# Mutating a minibinder against a MarR family regulator

The target was a MarR family winged helix-turn-helix transcriptional regulator from an unclassified Nonomuraea, possibly just one domain of it. The starting design was an 84-residue minibinder. All structures and changes in binding described here were computed, not measured.

Target sequence: MDDSAWHIEEASLVLVEATLDAMAALGDLSVPRLRVLLAVDRHGPMNLRSLAGRLDMSLSAAGRVVDRLDTAGLLSRAPAAHSRREIRITTTPAGREVLERLRAARRQRIGQALEKLAPDDHATLVRVLRRLTEAADS

Starting design: LKAKKSGRPYTRREVDHALFELFDKWWAEGLGGDYDASDEEIEDLADAIVMNGADDVDEALEEVDDWSPASLAKLLRAARRRAP

Computed backbone of the complex, before any changes:
């Protein structure tokens, strides 16, 4: 019987709701733009083809989203440090600030849910979640 | 939209699985927009999800394709409240 996995899936919806609420708090970023911004920030500088492939987008669709984010000052294009012919898409300080606000808002909402736990349960959950993350990453 | 009447009501686990699958597809397909659904639209779709479970996730996905993140969050909460 796999009841433990079902409980984890149920708990994951709390995280999904926190993510959706955090996105709503940011307001204006469409899902495609947010997906692109997160991918570039997480995986470092990349060219458009790599970005499009990672997100399963057409090259033209990815290009349009990157253009909008560049115009908004959240991404930039620059030649790679080791090759002037290779253009790398990177996050800007403004783009990183937007993502940090998203992440902080999500953590705050998760924290509000955790505050409803008894202190011993809160401490136990944090300890066990740390161990679970280590096991999944191995 | 059809109701599944051949067996027992959907369990909380089945509803939670359908909701997770809905969000996963919504995110993976790059859906979402700025449509703020009314409370009635949210409650009606929540009822449909509880009654139909994963069998109709693709139909629910078509309805929420331009919904704002706030509206989708409200839908998830509404459906979870209804699940036994």

The binder engaged the target through helices 1 and 4. Helix 1 ran along a target helix, with R13 and H17 on the target's W6, D16 and L19 on its L13, and F23 on its V16 and L20. Further along, W26 and W27 reached a hydrophobic patch around target V31. From helix 4, P69, L72 and A73 gathered around target L20, while R77 and R80 formed salt bridges with target D21 and E17, respectively.

Each mutant was compared with its parent, the best design up to that point.

## 1. L19→F and W27→E

The predicted classification for L19→F with W27→E was strongly affinity-reducing. In the parent, L19 lay on target L13, while W27 contacted target M23, V31, R35 and L38 and made a backbone hydrogen bond to R35. The mutant could not be placed reliably on the target. Putting a carboxylate in that largely nonpolar site was the likelier problem, although the bulkier F19 may have contributed.

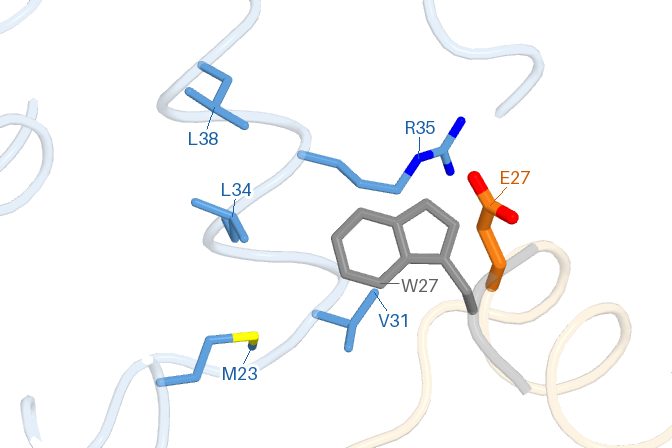
W27→E beside target M23, V31, L34, R35 and L38, with the old side chain gray, the new one orange and target residues blue. Throughout, dashed lines are the polar contacts of just the one model drawn; the text follows the consensus of the predictions, so the two can differ.

## 2. L19→I and R80→E

With L19→I and R80→E applied, binding was presumably much reduced. Both original residues had touched target L13, and R80 had also paired with target E17. No convincing binding mode emerged. Isoleucine is a conservative replacement, so I suspected the charge reversal, which would set one glutamate against another.

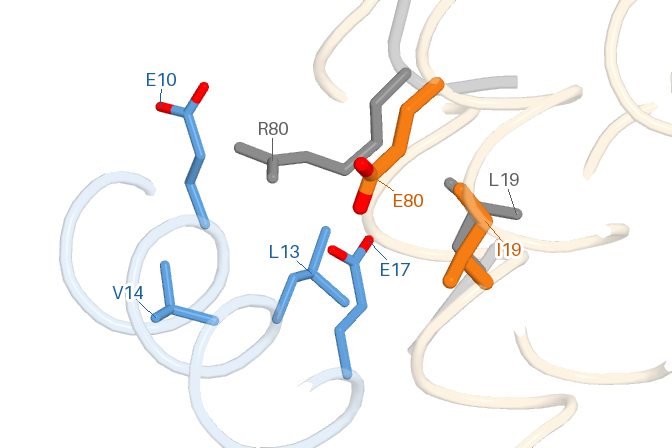
R80→E and L19→I near target E10, L13, V14 and E17.

## 3. D16→S and A70→I

Modeling suggested that, upon D16→S and A70→I, the binder lost much of its affinity. D16 had rested on target E10 and L13, despite sharing the glutamate's charge, and A70 had only grazed target A24. The mutant's position was uncertain. Any relief of repulsion may have been outweighed by lost packing or by crowding from the isoleucine.

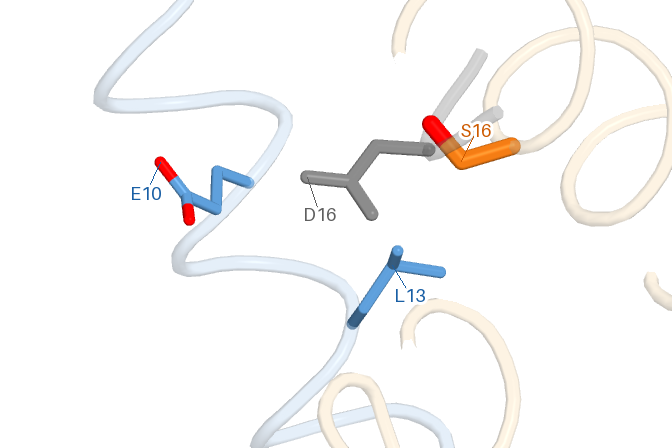
D16→S near target E10 and L13, with the mutant overlaid on the parent's pose.

## 4. H17→F and P69→A

H17→F with P69→A gave a worse predicted binder. H17 had leaned on target W6 and hydrogen-bonded to target E9. Phenylalanine, whose ring has no polar atoms, held neither contact. A69 still reached target L20 and M23 as the proline had, which pointed toward position 17.

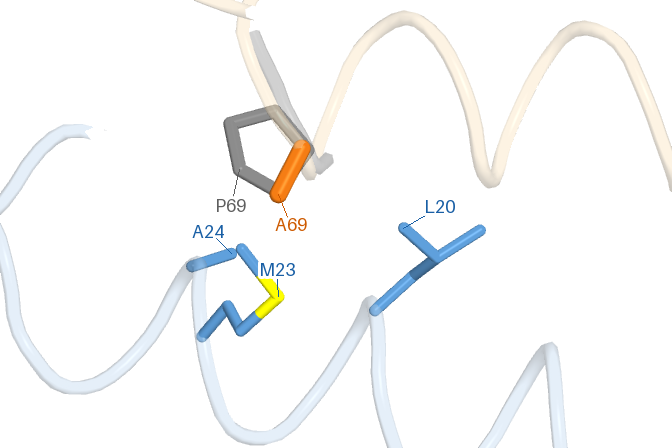
P69→A beside target L20, M23 and A24.

## 5. L31→K and D65→A

With L31→K and D65→A made, binding was likely to be better. Both positions lay in loops. L31 had brushed target V31, and K31 brushed V31 and P32, while position 65 had no lasting target contact before or after. Such faint contacts did not explain the gain. Both mutations passed into the new parent.

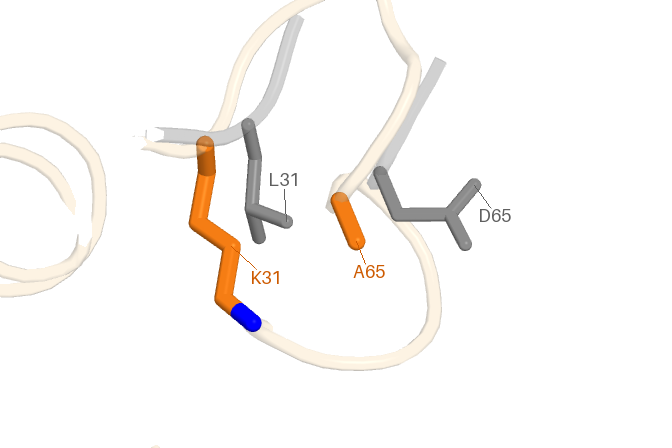
L31→K and D65→A, with no target residue close enough to be drawn.

## 6. Y10→P and K31→M

Upon Y10→P and K31→M, the complex was predicted to form more readily. M31 exchanged the lysine's glancing contacts for a backbone hydrogen bond to target R35. Loop position 10 made no consistent contact as either residue, though proline might have stiffened the approach to helix 1. The two effects could not be separated, and both mutations were carried forward.

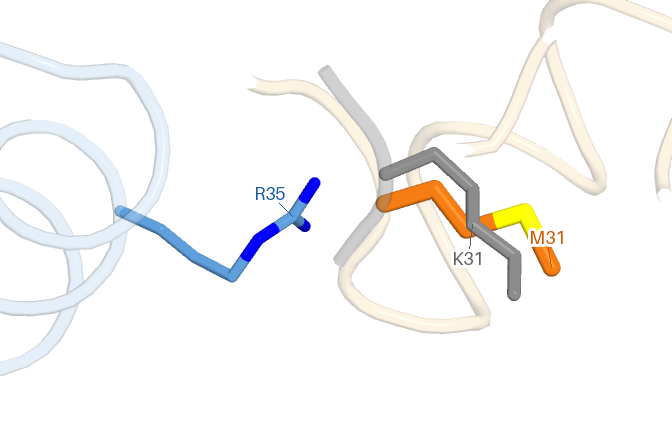
K31→M beside target R35.

## 7. F20→Y and R80→W

F20→Y with R80→W was classified as affinity-neutral in the prediction. F20 had sat on target L13 and V16, whereas the more polar Y20 lay against target E9 and S12. W80 kept the contact with target L13 but lost the salt bridge to E17, against which the binder's R77 now packed. That bridge therefore seemed dispensable, at least alongside Y20. The parent was retained.

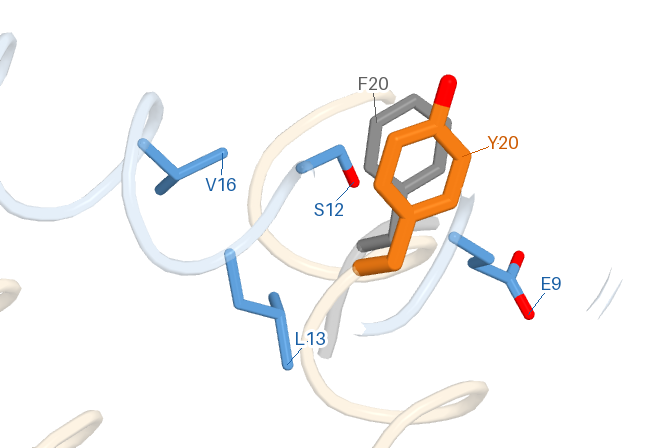
F20→Y among target E9, S12, L13 and V16.

## 8. R13→Q and H17→L

With R13→Q and H17→L applied, binding was presumably reduced. Q13 stayed on target W6, but L17 gave up the histidine's packing on W6 and E9 and its hydrogen bond to E9. Farther away, W27 picked up target V31 and L34, the backbone hydrogen bond to target R35 moved from M31 to A28, and P69 left target V31. For a second time, a nonpolar residue at 17 had disengaged in a poorer mutant, suggesting that the imidazole mattered.

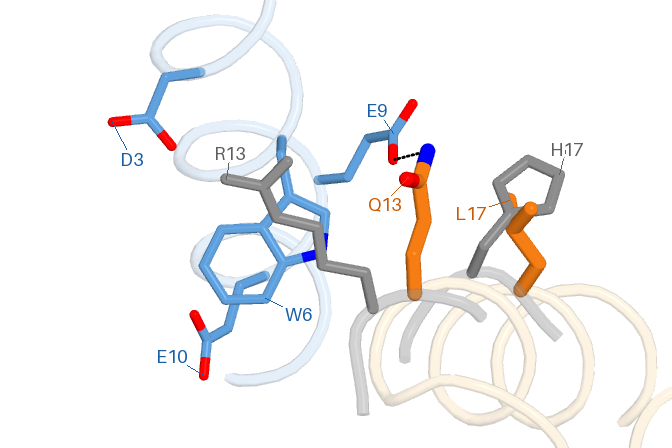
R13→Q and H17→L near target D3, W6, E9 and E10.

## 9. W26→I and M31→K

Modeling suggested that, upon W26→I and M31→K, the binder gained a great deal of affinity. W26 had lain on target L20, whereas I26 packed against target V31, as W27 now did too. F20 gained contacts with target E9 and S12. There were also losses: K31 dropped the backbone hydrogen bond to target R35 and merely skimmed V31 and P32, P69 left target V31, and R80 lost its bridge to target E17.

Since position 31 had only reverted to lysine, my inference was that the smaller isoleucine let helix 1 seat better, though it was never tested alone. This mutant became the parent.

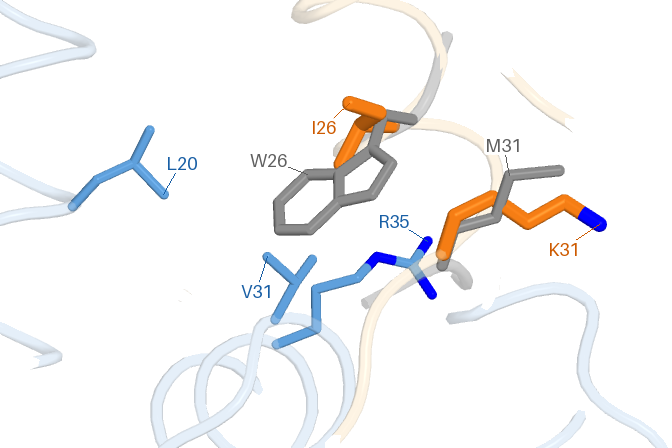
W26→I and M31→K near target L20, V31 and R35.

## 10. W27→I and L72→Y

W27→I with L72→Y gave a far worse predicted binder. The tryptophan had spanned target V31, L34, R35 and L38, but isoleucine scarcely reached R35. The backbone hydrogen bonds from positions 27 and 28 to R35 both disappeared, while Y72 remained on target L20 like the leucine before it. Taken with W27→E, this suggested that the site needed a broad ring, and that hydrophobicity alone was insufficient.

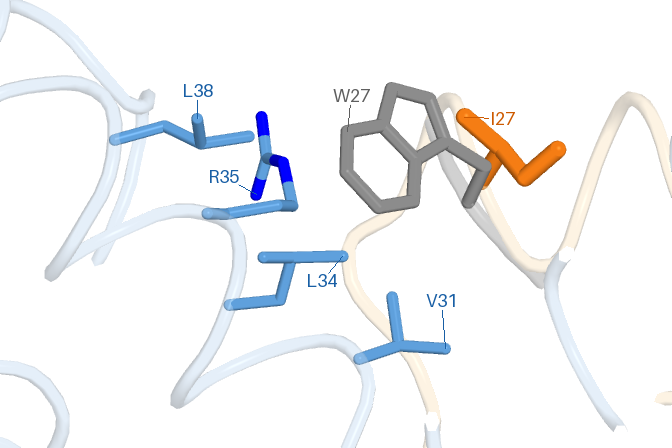
W27→I among target V31, L34, R35 and L38.

## 11. F20→V and G32→K

With F20→V and G32→K made, binding was likely to be much poorer. F20 had covered target E9 and S12, and V20 touched E9 and L13 instead. Where G32 had grazed target P32, K32 formed a backbone hydrogen bond to target S30, and D16 gained a hydrogen bond to target W6. The new bonds evidently did not compensate, perhaps for the missing aromatic surface or for a loop deprived of glycine's flexibility.

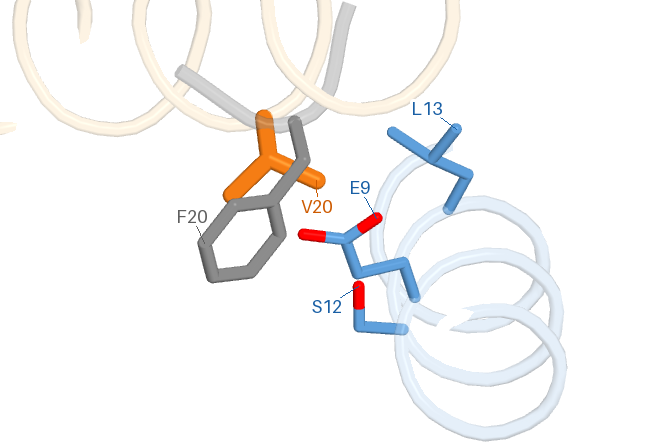
F20→V beside target E9, S12 and L13.

## 12. L72→Q and R77→H

Upon L72→Q and R77→H, the complex was predicted to form far less readily. R77 had bridged target E17 and D21, despite the nearby like charge of target R109. Histidine, shorter and mostly uncharged, lost touch with the target. Q72 still met target L20, but brought a polar amide to a nonpolar contact. The binder's D34 also lost its salt bridge to target R33, and P69 left target S30. Either mutation could plausibly have loosened helix 4.

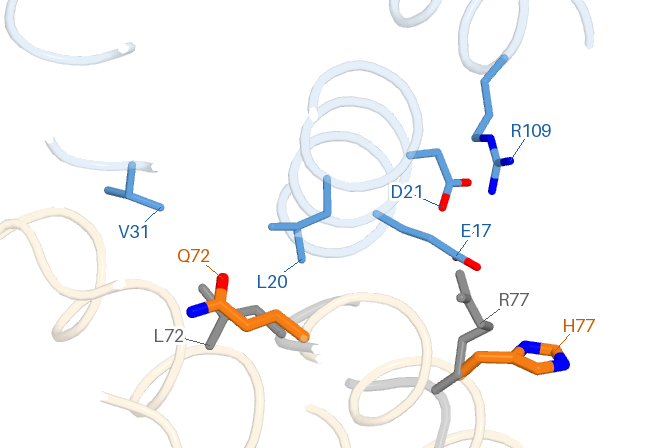
R77→H and L72→Q near target E17, L20, D21, V31 and R109.

## 13. R13→N and L19→I

The predicted classification for R13→N with L19→I was affinity-neutral. N13 stayed on target W6 but lost the salt bridge to target D3, while neighboring R12 gained one to target E10, possibly offsetting it. I19 lay on target L13 as leucine had, although D16 slipped off that residue and A73 off target L20. The tolerance of isoleucine here strengthened my suspicion of R80→E in mutant 2. The parent was unchanged.

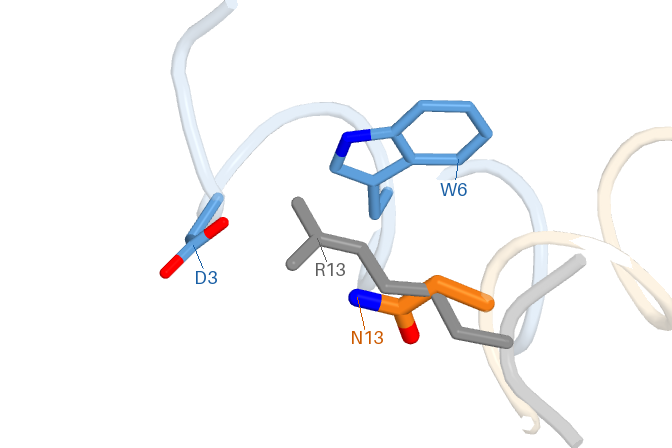
R13→N beside target D3 and W6.

## 14. R13→E and A73→N

With R13→E and A73→N applied, binding was presumably reduced. E13 still touched target W6 but no longer paired with D3. N73 kept the alanine's contact with target L20 and added a hydrogen bond to D21, while L76 lost target V16. Because losing the D3 bridge had been tolerated with asparagine, the likelier causes were an added negative charge facing an acidic surface, or the larger residue at 73 displacing helix 4.

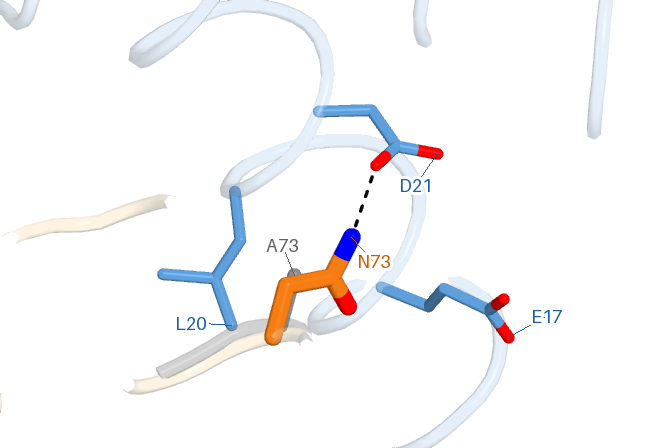
A73→N beside target E17, L20 and D21.

## 15. K31→L and D56→V

Modeling suggested that, upon K31→L and D56→V, the binder lost much of its affinity, and no dependable pose was found. K31 had only skimmed target V31 and P32, and D56, in helix 3, had no persistent target contact, so the contacts offered little explanation. Leucine at 31 had been compatible with the starting pose, which raised the possibility that V56 disturbed the binder's own fold.

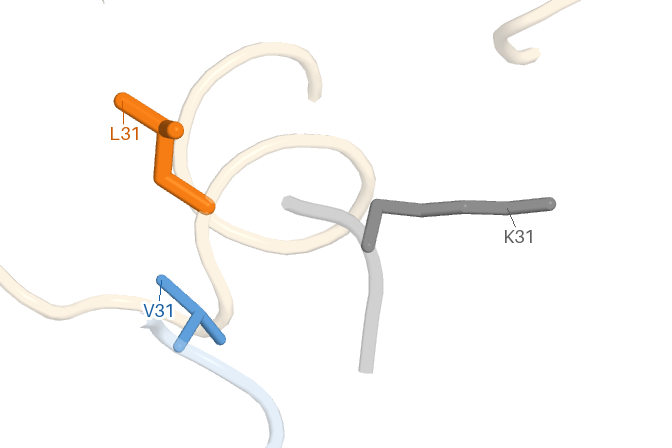
K31→L near target V31, with the mutant overlaid on the parent's pose.

## 16. E14→N and P69→L

E14→N with P69→L gave a much worse predicted binder. Position 14 made no stable target contact either way. L69 kept the proline's contacts with target M23, A24 and S30 and added L29. R80 regained its bridge to target E17, and R77 moved away from target R109. These apparently favorable changes did not account for the loss. Leucine may have been too large, or asparagine may have weakened helix 1.

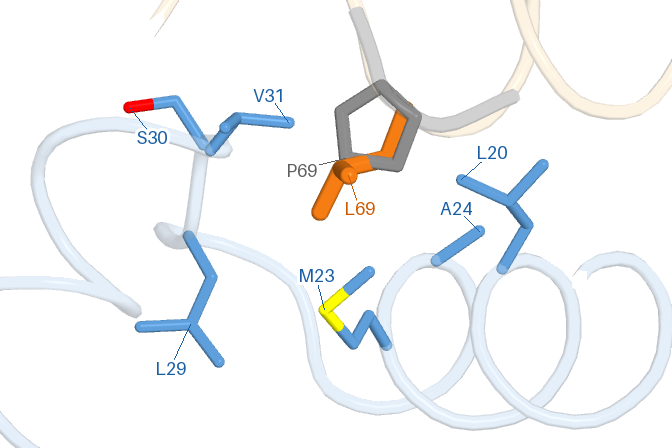
P69→L among target L20, M23, A24, L29, S30 and V31.

## 17. P69→A and R82→L

With P69→A and R82→L made, binding was likely to be comparable. A69 held target M23 but let go of A24 and S30, and position 82 had no regular target contact as either residue. A small side chain thus seemed sufficient at 69, supporting the view that H17→F had caused the loss in mutant 4. The parent was kept.

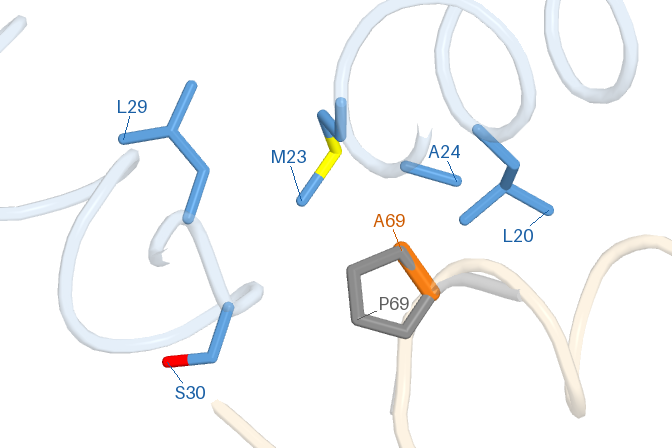
P69→A among target L20, M23, A24, L29 and S30.

## The final design

The best design was mutant 9, which differed from the start by Y10→P, W26→I, L31→K and D65→A. It was predicted to bind far better than the starting design, with a confidently modeled interface.

Final design: LKAKKSGRPPTRREVDHALFELFDKIWAEGKGGDYDASDEEIEDLADAIVMNGADDVDEALEEVADWSPASLAKLLRAARRRAP

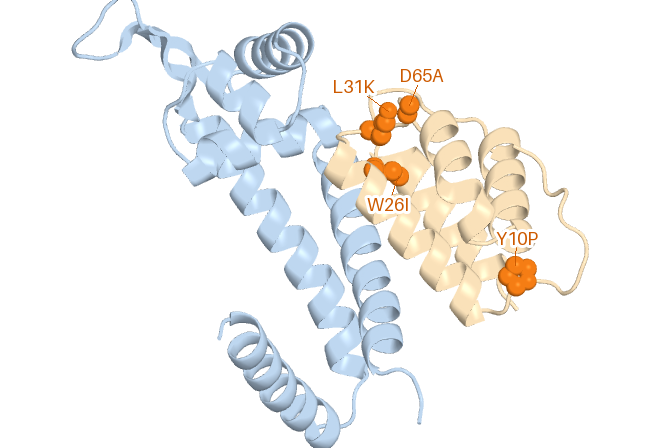
The final complex, with the target pale blue, the binder pale orange and side chains that differ from the start shown as orange spheres.

## What the target wanted

Because mutations came in pairs, these preferences remain inferences. On helix 1, the predictions favored tryptophan at 27 across target V31, L34, R35 and L38, with a compact isoleucine at 26 against V31. They also favored an aromatic ring at 20 over target E9 and S12, histidine at 17 to hydrogen-bond to E9, and leucine or isoleucine at 19 on target L13. F23, never varied, covered target V16 and L20.

On helix 4, they favored a small residue at 69, leucine at 72 and alanine at 73 around target M23 and L20, and arginine at 77 to pair with target E17 and D21. The salt bridges from R13 and R80 appeared expendable.

The predictions argued against glutamate at 13 or 80, facing the target's acidic helix, and against nonpolar replacements at 17, loss of the rings at 20 and 27, and extra bulk at 69 to 73. Added hydrogen bonds or contacts did not by themselves signal better predicted binding.